# Reading an Antibody Interface on a DUF2795 Domain-Containing Protein

The target is a DUF2795 domain-containing protein from *Nocardia*.

Target sequence: MAGQTNPIQIEKYLGGVNYPVGRDVLVATAKKHSAPPAVIKVLEELPASETFDGPVQVSEATGPLT

Starting antibody, heavy-chain and light-chain variable domains, each numbered sequentially: VH: EVKLVESGGGLVKPGGSLKLSCAASGFTFSKYLMSWVRQTPEKRLEWVATINELESVLYSLDSVKGRFTFFRDNARNTLYLQMSSLRSEDTAMYFCSRNSAGGLGRYWGQGTLVTVSS VL: DVLMTQTPLSLPVGLGDQASISCRSSQSVLNRFGNTYLEWYLQKPGQSPKLLIYKASNRLSGVPDRFSGSGSGTDFTLKISRVEAEDLGVYYCFQYRHIPDTFGGGTKLEIK

Folding the sequences together gives this model.
């Protein structure tokens, strides 16, 4: 349970993001929305150098989780 | 259309300084991570720095730390590289790129040549 | 730093031949979710590098299907099934799993 997240749960904490964006904005937004540490940890594993075009690209990059 | 144009390259002696610019158009510059990549005379590519949409430097190459300053001006749609204490090993073609899905992405400028020679 | 080793350094081929380029990383470029942070670039003479393949095996829109990428973890291959004159140039692999992001040394594809 703890440390397991799915893309739908992660997207709950990314409302209001003005895409495209990089990882640091996604992490900051999730923290501002009180995301649990497990969500923050997954977002911090995203590539630092990537610009994400939208929520679909973030979901694909966070991978399938159970 | 996405367009990136580097300028400011030239011939400089070791220990010298140079300021490179990358003028961007055709996209919302302030939303994209931007990078500097250099290509040596031996055709090796090196990732030099990435500056995020919040104007923070995410990474810079260890060999240039303390000598190169990276910044951007989102209001002027321009990426900058201020070089100082230049060395012969800094001789390269300097490209800017717009980062996208998949890292450095598909949009690169044509480059500006920096030659450091006595 | 993750070292990216490409072989061969130079690959002369005839038109219509198959070409195969190898890239090996000193560390895995796979994350725990199964994402592979490996790209292939082509730099044609006088041009900047162009992205061909992302996440090891996905062709960017507009890249011909004669290009295919494969591999896992640390061992990657770019294949061109039927080389055409427009394919010549230098091919680079690139990893962005580990900072600093690093390129391979390049493989020059030359037409005989």
């Amino acid at each position: 349970m703890a440390g397991q997240t799915n893309p739908i749960q992660i997207e709950k904490y990314l409302g209001g993001v003005n895409y495209p964006v990089g990882r640091d904005v996604l992490v900051a937004t999730a923290k501002k929305h009180s995301a649990p540490p497990a969500v923050i940890k997954v977002l911090e594993e995203l590539p630092a150098s990537e610009t994400f075009d939208g929520p679909v690209q973030v979901s694909e990059a966070t991978g399938p989780l159970t | 259309e996405v367009k990136l144009v580097e300028s400011g390259g030239g011939l400089v002696k070791p220990g010298g300084s140079l300021k490179l610019s990358c003028a961007a158009s055709g996209f919302t510059f302030s939303k994209y991570l931007m990078s500097w990549v250099r290509q040596t005379p031996e055709k090796r590519l090196e990732w030099v720095a990435t500056i995020n949409e919040l104007e923070s430097v995410l990474y810079s190459l260890d060999s240039v730390k303390g000598r190169f300053t990276f910044f951007r001006d989102n209001a002027r749609n321009t990426l900058y590289l201020q070089m100082s204490s230049l060395r012969s090993e800094d001789t390269a073609m300097y490209f800017c790129s717009r980062n996208s899905a998949g890292g450095l992405g598909r949009y690169w400028g044509q480059g500006t040549l920096v030659t450091v020679s006595s | 730093d993750v070292l990216m080793t490409q072989t061969p350094l130079s690959l002369p081929v005839g038109l219509g031949d198959q070409a195969s380029i190898s890239c090996r990383s000193s560390q895995s470029v796979l994350n725990r979710f199964g994402n592979t942070y490996l790209e292939w670039y082509l730099q044609k003479p006088g041009q900047s590098p162009k992205l061909l393949i992302y996440k090891a095996s996905n062709r960017l829109s507009g890249v011909p299907d004669r290009f295919s990428g494969s591999g896992s973890g640390t061992d990657f291959t770019l294949k061109i099934s039927r080389v055409e004159a427009e394919d010549l140039g230098v091919y680079y692999c690139f990893q962005y799993r580990h900072i600093p992001d690093t390129f391979g040394g390049g493989t020059k594809l030359e037409i005989k």

The structures here are computed models, and whether a mutation raised, lowered or preserved binding was likewise judged by computation, not by measurement.

## The three heavy-chain loops

The first variant combined heavy-chain Y32D and L33D in CDR-H1 with E53Y in CDR-H2. The starting antibody had no dependable modelled placement on the target, so the old contacts of these residues cannot be described. Now, when it comes to Y32D + L33D + E53Y, predicted binding to the target got worse. The variant had no dependable placement either. Two acidic residues replaced two largely hydrophobic ones, which may have hurt, but the three mutations cannot be separated.

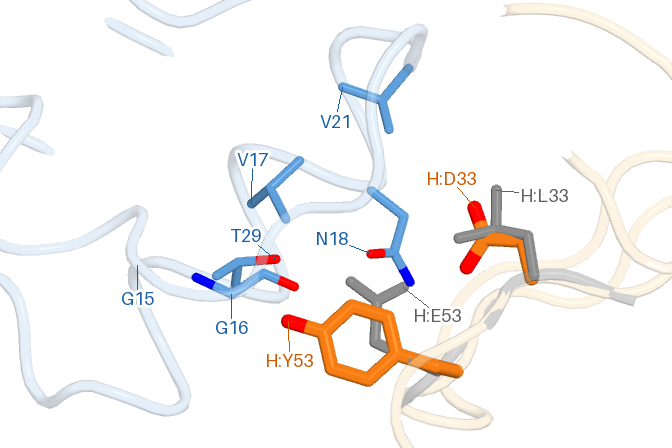
Close-up of heavy-chain E53Y and L33D near target residues G15, G16, V17, N18, V21 and T29, with the old side chains gray, the new ones orange, the target's residues blue, and the old binder laid onto the new pose. Each close-up shows one of several predicted models, with close polar atoms joined by dashes; a bond that most other predictions lack is treated as absent in the text.

Next came heavy-chain N99Q in CDR-H3, a mutation that lengthened the side chain but kept its amide. The contacts of N99 in the parent sequence were still unknown. The way I see it, N99Q was a non-event for predicted binding. In the model, Q99 rested against the target's S49, and its backbone hydrogen-bonded to T51. Keeping the amide may be why little changed. The parent sequence stayed as it was.

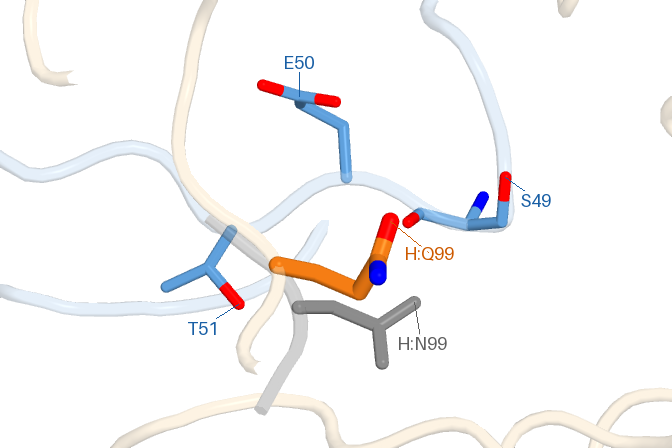
Close-up of heavy-chain N99Q with target residues S49, E50 and T51.

Another variant joined heavy-chain L33R in CDR-H1 and G102Y in CDR-H3 to light-chain N35G in CDR-L1. Again, the old residues had no reliable contacts to report. Relative to the parent sequence, L33R + G102Y + N35G was predicted to bind worse. No trustworthy contacts appeared for the new residues, so the model offers no explanation.

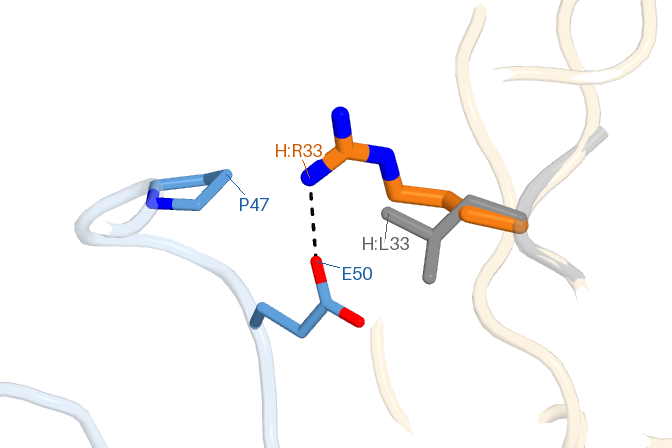
Close-up of heavy-chain L33R with target residues P47 and E50, the old binder laid onto the new pose.

## The far side of CDR-H2

Heavy-chain V57S, alone, replaced a hydrophobic side chain in CDR-H2 with a small hydroxyl-bearing one. What V57 had touched was unclear. The binder was altered by V57S, and its predicted grip on the target was thereby greatly tightened. The complex now had a dependable modelled placement, in which S57 hydrogen-bonded to the target's D24 and lay against it. A hydroxyl can hydrogen-bond to an acidic residue and valine's side chain cannot, which probably contributed. V57S was carried forward into the new parent sequence.

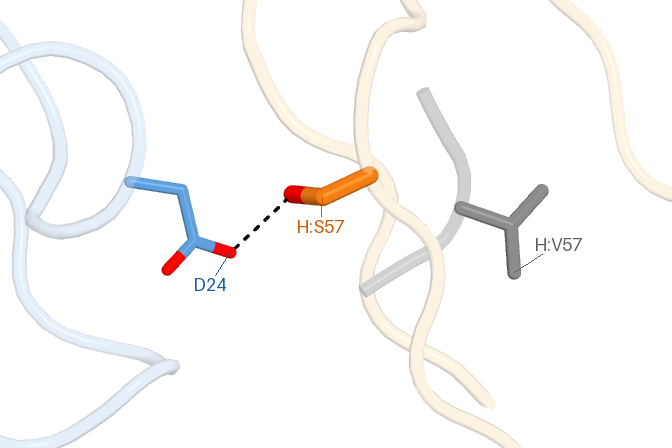
Close-up of heavy-chain V57S with target residue D24, the old binder laid onto the new pose.

One position earlier, heavy-chain S56D put a negative charge where S56 had made no steady contact with the target. Now, when it comes to S56D, predicted binding stayed where it was. D56 made no steady contact either, which fits a residue outside the working interface. The parent sequence was kept.

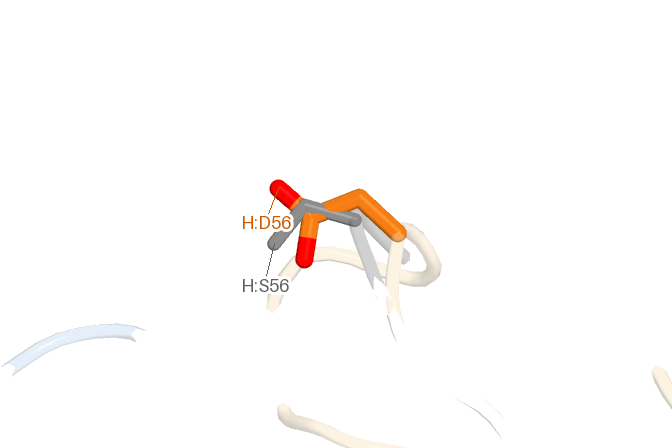
Close-up of heavy-chain S56D, with no target residue close enough to be drawn.

## CDR-H1 and the light-chain side

Three mutations came together here: heavy-chain Y32F and L33Y, and light-chain Y37F in CDR-L1. In the parent sequence, heavy-chain Y32 lay against the target's P20 and T51, L33 against S49, and light-chain Y37 against P47. The way I see it, Y32F + L33Y + Y37F was a large loss for predicted binding. The modelled placement was no longer dependable, so the contacts do not show which mutation mattered.

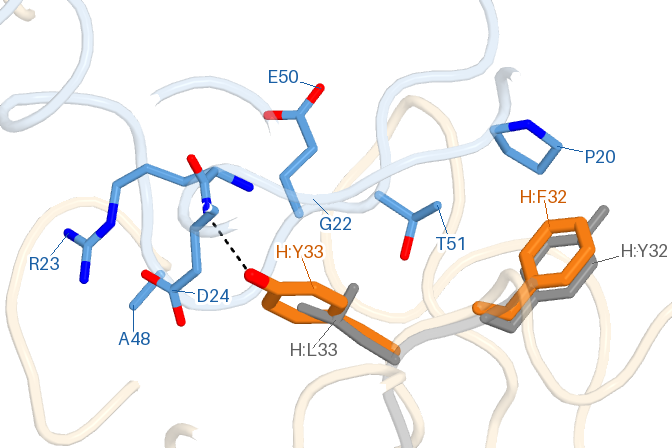
Close-up of heavy-chain L33Y and Y32F with target residues P20, G22, R23, D24, A48, E50 and T51.

The next variant changed three tyrosines: heavy-chain Y32Q, light-chain Y37L, and light-chain Y96T in CDR-L3. Y32 covered P20 and T51, while both light-chain tyrosines rested on P47. Relative to the parent sequence, Y32Q + Y37L + Y96T was predicted to bind far worse. L37 still covered P47, but Q32 and T96 made only marginal contacts. Loss of aromatic surface is a plausible reason, though a shared one.

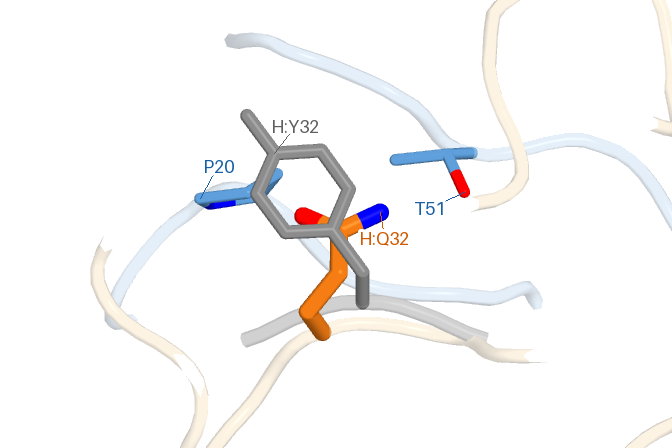
Close-up of heavy-chain Y32Q with target residues P20 and T51.

Heavy-chain T50R and S57A, both in CDR-H2, were then combined with light-chain N35K. T50 had grazed A48 and S49, S57 had hydrogen-bonded to D24, and the side chain of N35 had hydrogen-bonded to the backbone of E60 and A61. The binder was altered by T50R + S57A + N35K, and its predicted grip was thereby loosened by a wide margin. The model no longer gave a dependable placement. S57A removed the hydroxyl that had met D24, but the two added positive charges may also have contributed.

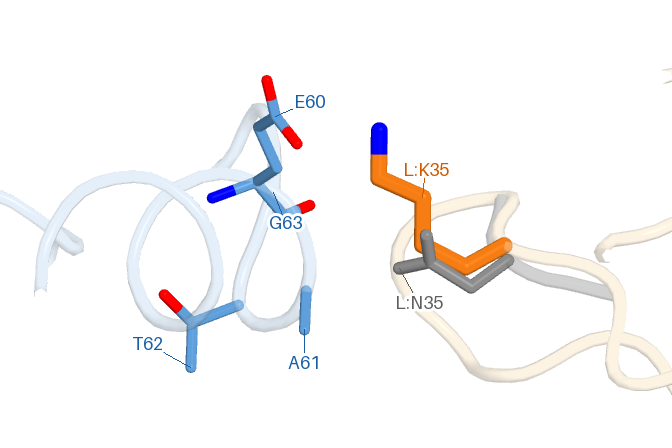
Close-up of light-chain N35K with target residues E60, A61, T62 and G63.

## CDR-H2 and its neighbors

Heavy-chain L33V, E53D and A101P arrived as one variant. L33 had rested on S49. E53 had lain against V21 and V25, its side chain hydrogen-bonded to the backbone of G22. A101, in CDR-H3, had shared a backbone-to-backbone hydrogen bond with T51. Now, when it comes to L33V + E53D + A101P, predicted binding got better. V33 met both S49 and E50, and its backbone hydrogen-bonded to T51. D53 kept all the contacts of E53, while P101 lost its bond to T51. Shorter side chains at 33 and 53 may have suited the site, but the gain belongs to the set. All three mutations entered the parent sequence.

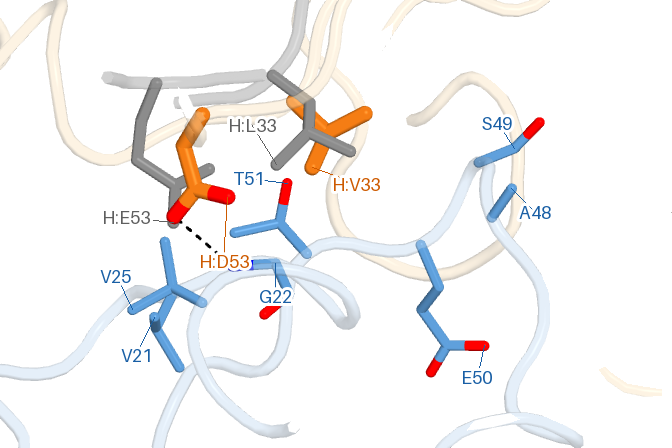
Close-up of heavy-chain L33V and E53D with target residues V21, G22, V25, A48, S49, E50 and T51.

Heavy-chain Y59M came next. Y59, in CDR-H2, hydrogen-bonded to R23 and D24 and lay against A48. The way I see it, Y59M was a non-event for predicted binding. M59 kept A48 but lost both hydrogen bonds, and the contacts do not explain why that cost nothing. The parent sequence stood.

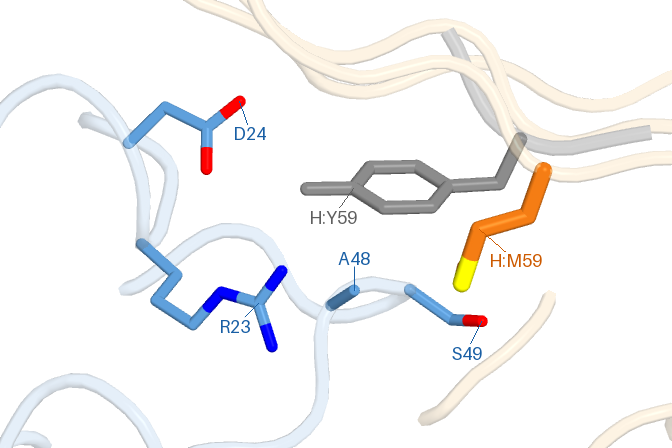
Close-up of heavy-chain Y59M with target residues R23, D24, A48 and S49.

A further variant paired heavy-chain N99I and G102A, in CDR-H3, with light-chain N35Y. The side chain of N99 hydrogen-bonded to the backbone of S49, and its backbone bonded to T51. G102 made marginal contacts with S49, E50 and T51, and N35 held the backbone of E60 and A61. Relative to the parent sequence, N99I + G102A + N35Y was predicted to bind far worse, with no dependable placement. Isoleucine's side chain cannot hydrogen-bond as asparagine's does, a likely but unisolated factor.

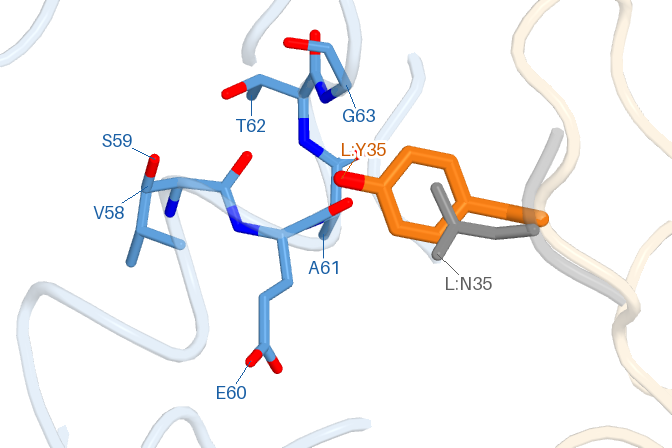
Close-up of light-chain N35Y with target residues V58, S59, E60, A61, T62 and G63, the variant laid onto the earlier design's pose.

Heavy-chain N52S, in CDR-H2, shortened a side chain that had rested against D24. The binder was altered by N52S, and its predicted grip was thereby tightened. S52 now hydrogen-bonded to D24, and neighboring Y59 also came to lie against D24. The new polar contact with an acidic residue probably helped. N52S joined the parent sequence.

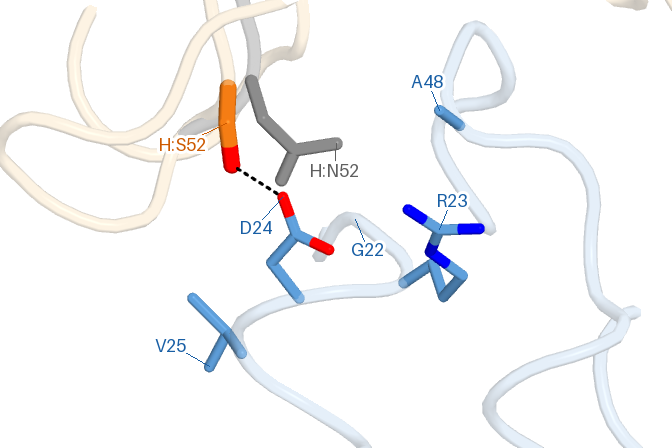
Close-up of heavy-chain N52S with target residues G22, R23, D24, V25 and A48.

## Both edges of the interface

Heavy-chain Y32N and S57N were combined with light-chain N35R. Y32 lay on P20 and T51, S57 hydrogen-bonded to D24, and N35 held the backbone of E60 and A61. Now, when it comes to Y32N + S57N + N35R, predicted binding got worse. N57 kept its bond to D24, and R35 gained a salt bridge with E50 but lost the backbone bonds. N32 only grazed P20, so reduced coverage there is one possible reason.

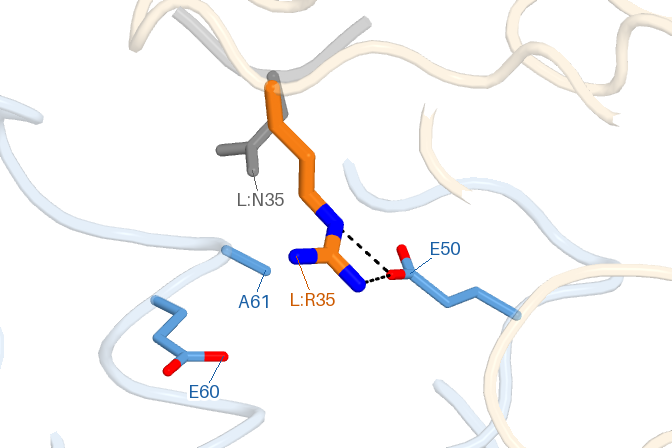
Close-up of light-chain N35R with target residues E50, E60 and A61.

Heavy-chain Y59W then changed a residue that hydrogen-bonded to R23 and D24 and lay against D24 and A48. The way I see it, Y59W was a loss for predicted binding. W59 lay against R23 and A48, without hydrogen bonds. Since Y59M had also lost those bonds at no predicted cost, tryptophan's bulk may be part of the problem.

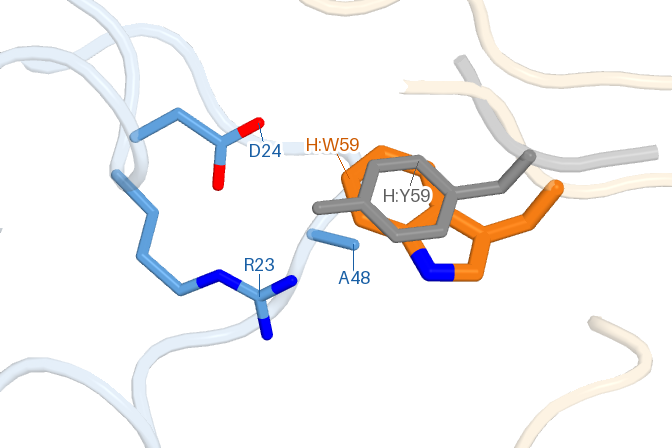
Close-up of heavy-chain Y59W with target residues R23, D24 and A48.

Light-chain F33V, in CDR-L1, trimmed a ring that rested on V42, T62 and G63. Relative to the parent sequence, F33V was predicted to bind about the same. V33 kept T62 and G63 but lost V42. A smaller hydrophobic side chain apparently sufficed, and the parent sequence was unchanged.

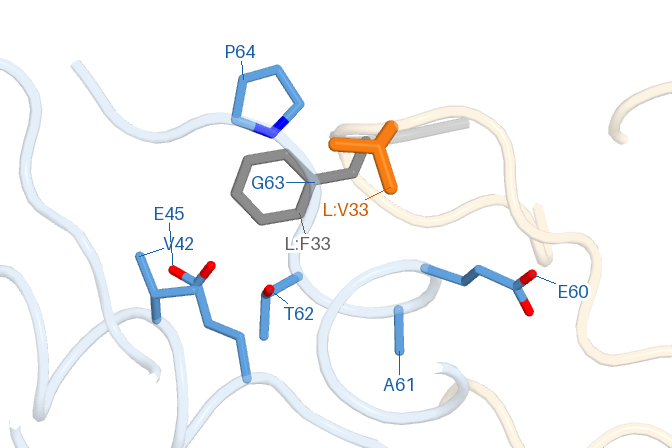
Close-up of light-chain F33V with target residues V42, E45, E60, A61, T62, G63 and P64.

Heavy-chain Y32L tested position 32 alone, where Y32 covered P20 and T51. The binder was altered by Y32L, and its predicted grip was thereby loosened. L32 kept P20 but lost T51, and nearby V33 lost its contact with E50 and its backbone bond to T51. Leucine is hydrophobic but lacks tyrosine's ring and hydroxyl, which may explain the loss.

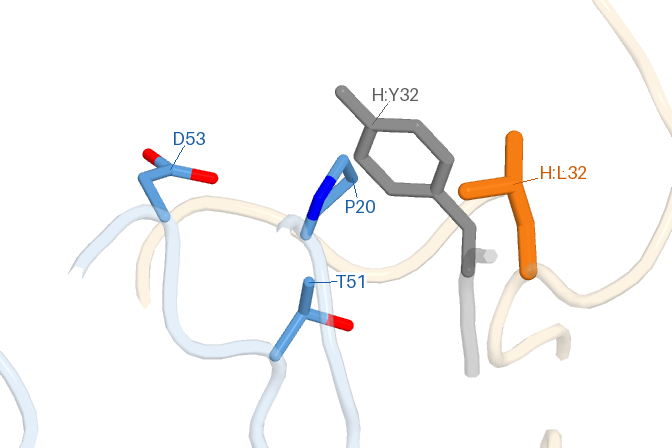
Close-up of heavy-chain Y32L with target residues P20, T51 and D53.

Heavy-chain V33G, S57A and G103D formed another variant. V33 touched S49 and E50 and bonded to T51 through its backbone, S57 hydrogen-bonded to D24, and G103, in CDR-H3, grazed S49. Now, when it comes to V33G + S57A + G103D, predicted binding got much worse. G33 and D103 made no steady contact, and A57 touched D24 without a hydrogen bond. Lost side-chain contacts at 33 and 57 probably contributed, in unknown shares.

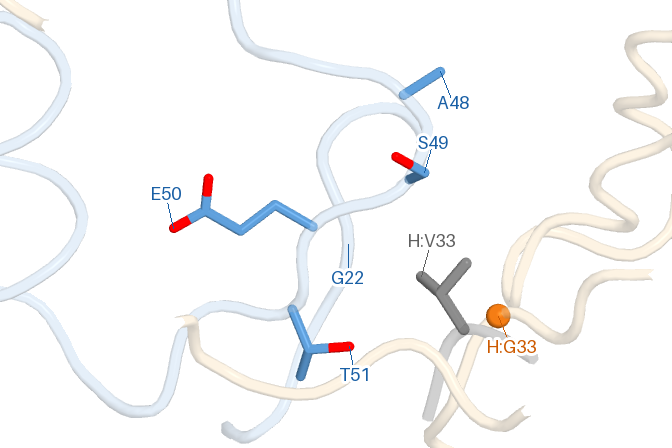
Close-up of heavy-chain V33G with target residues G22, A48, S49, E50 and T51.

## The complete interface

The overall best was the parent sequence carrying heavy-chain V57S, L33V, E53D, A101P and N52S, predicted to bind far better than the starting antibody.

Final antibody: VH: EVKLVESGGGLVKPGGSLKLSCAASGFTFSKYVMSWVRQTPEKRLEWVATISDLESSLYSLDSVKGRFTFFRDNARNTLYLQMSSLRSEDTAMYFCSRNSPGGLGRYWGQGTLVTVSS VL: DVLMTQTPLSLPVGLGDQASISCRSSQSVLNRFGNTYLEWYLQKPGQSPKLLIYKASNRLSGVPDRFSGSGSGTDFTLKISRVEAEDLGVYYCFQYRHIPDTFGGGTKLEIK

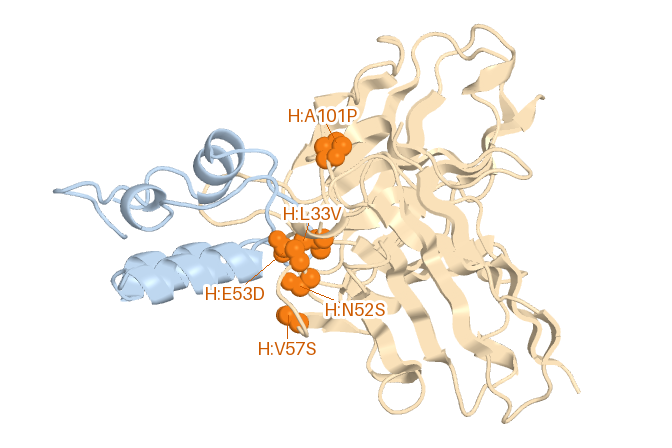
The whole final complex, with the target pale blue, the binder pale orange, and the side chains that differ from the start shown as orange spheres.

## What this target wants from a binder

The predictions favor small hydroxyl side chains facing the target's D24. Serine at heavy-chain 57 and at 52 each brought a gain alone. Alanine at 57 appeared only in variants that fared much worse, always with other mutations.

At heavy-chain 32, they favor tyrosine over P20 and T51: leucine alone lost ground, and every other replacement fell within a losing combination. At 33, compact, hydrophobic valine belonged to a winning set, while acidic, arginine, tyrosine and glycine replacements all sat in losing ones. Aspartate at 53 suits the G22 backbone, though its own share of the gain is unknown. Position 59 accepted methionine but not tryptophan.

On the light-chain, asparagine at 35 is the safer choice for reaching the backbone of E60 and A61, since all its replacements came in losing groups. Position 33 tolerated valine. Tyrosines 37 and 96 cover P47, but were never tested alone. R32 and K55 form modelled salt bridges with E45 and E50, and neither was mutated.

What to avoid, on these predictions, is acidic residues in CDR-H1, loss of the hydroxyl facing D24, and trust in a single new contact: the salt bridge from light-chain R35 came in a variant that still lost.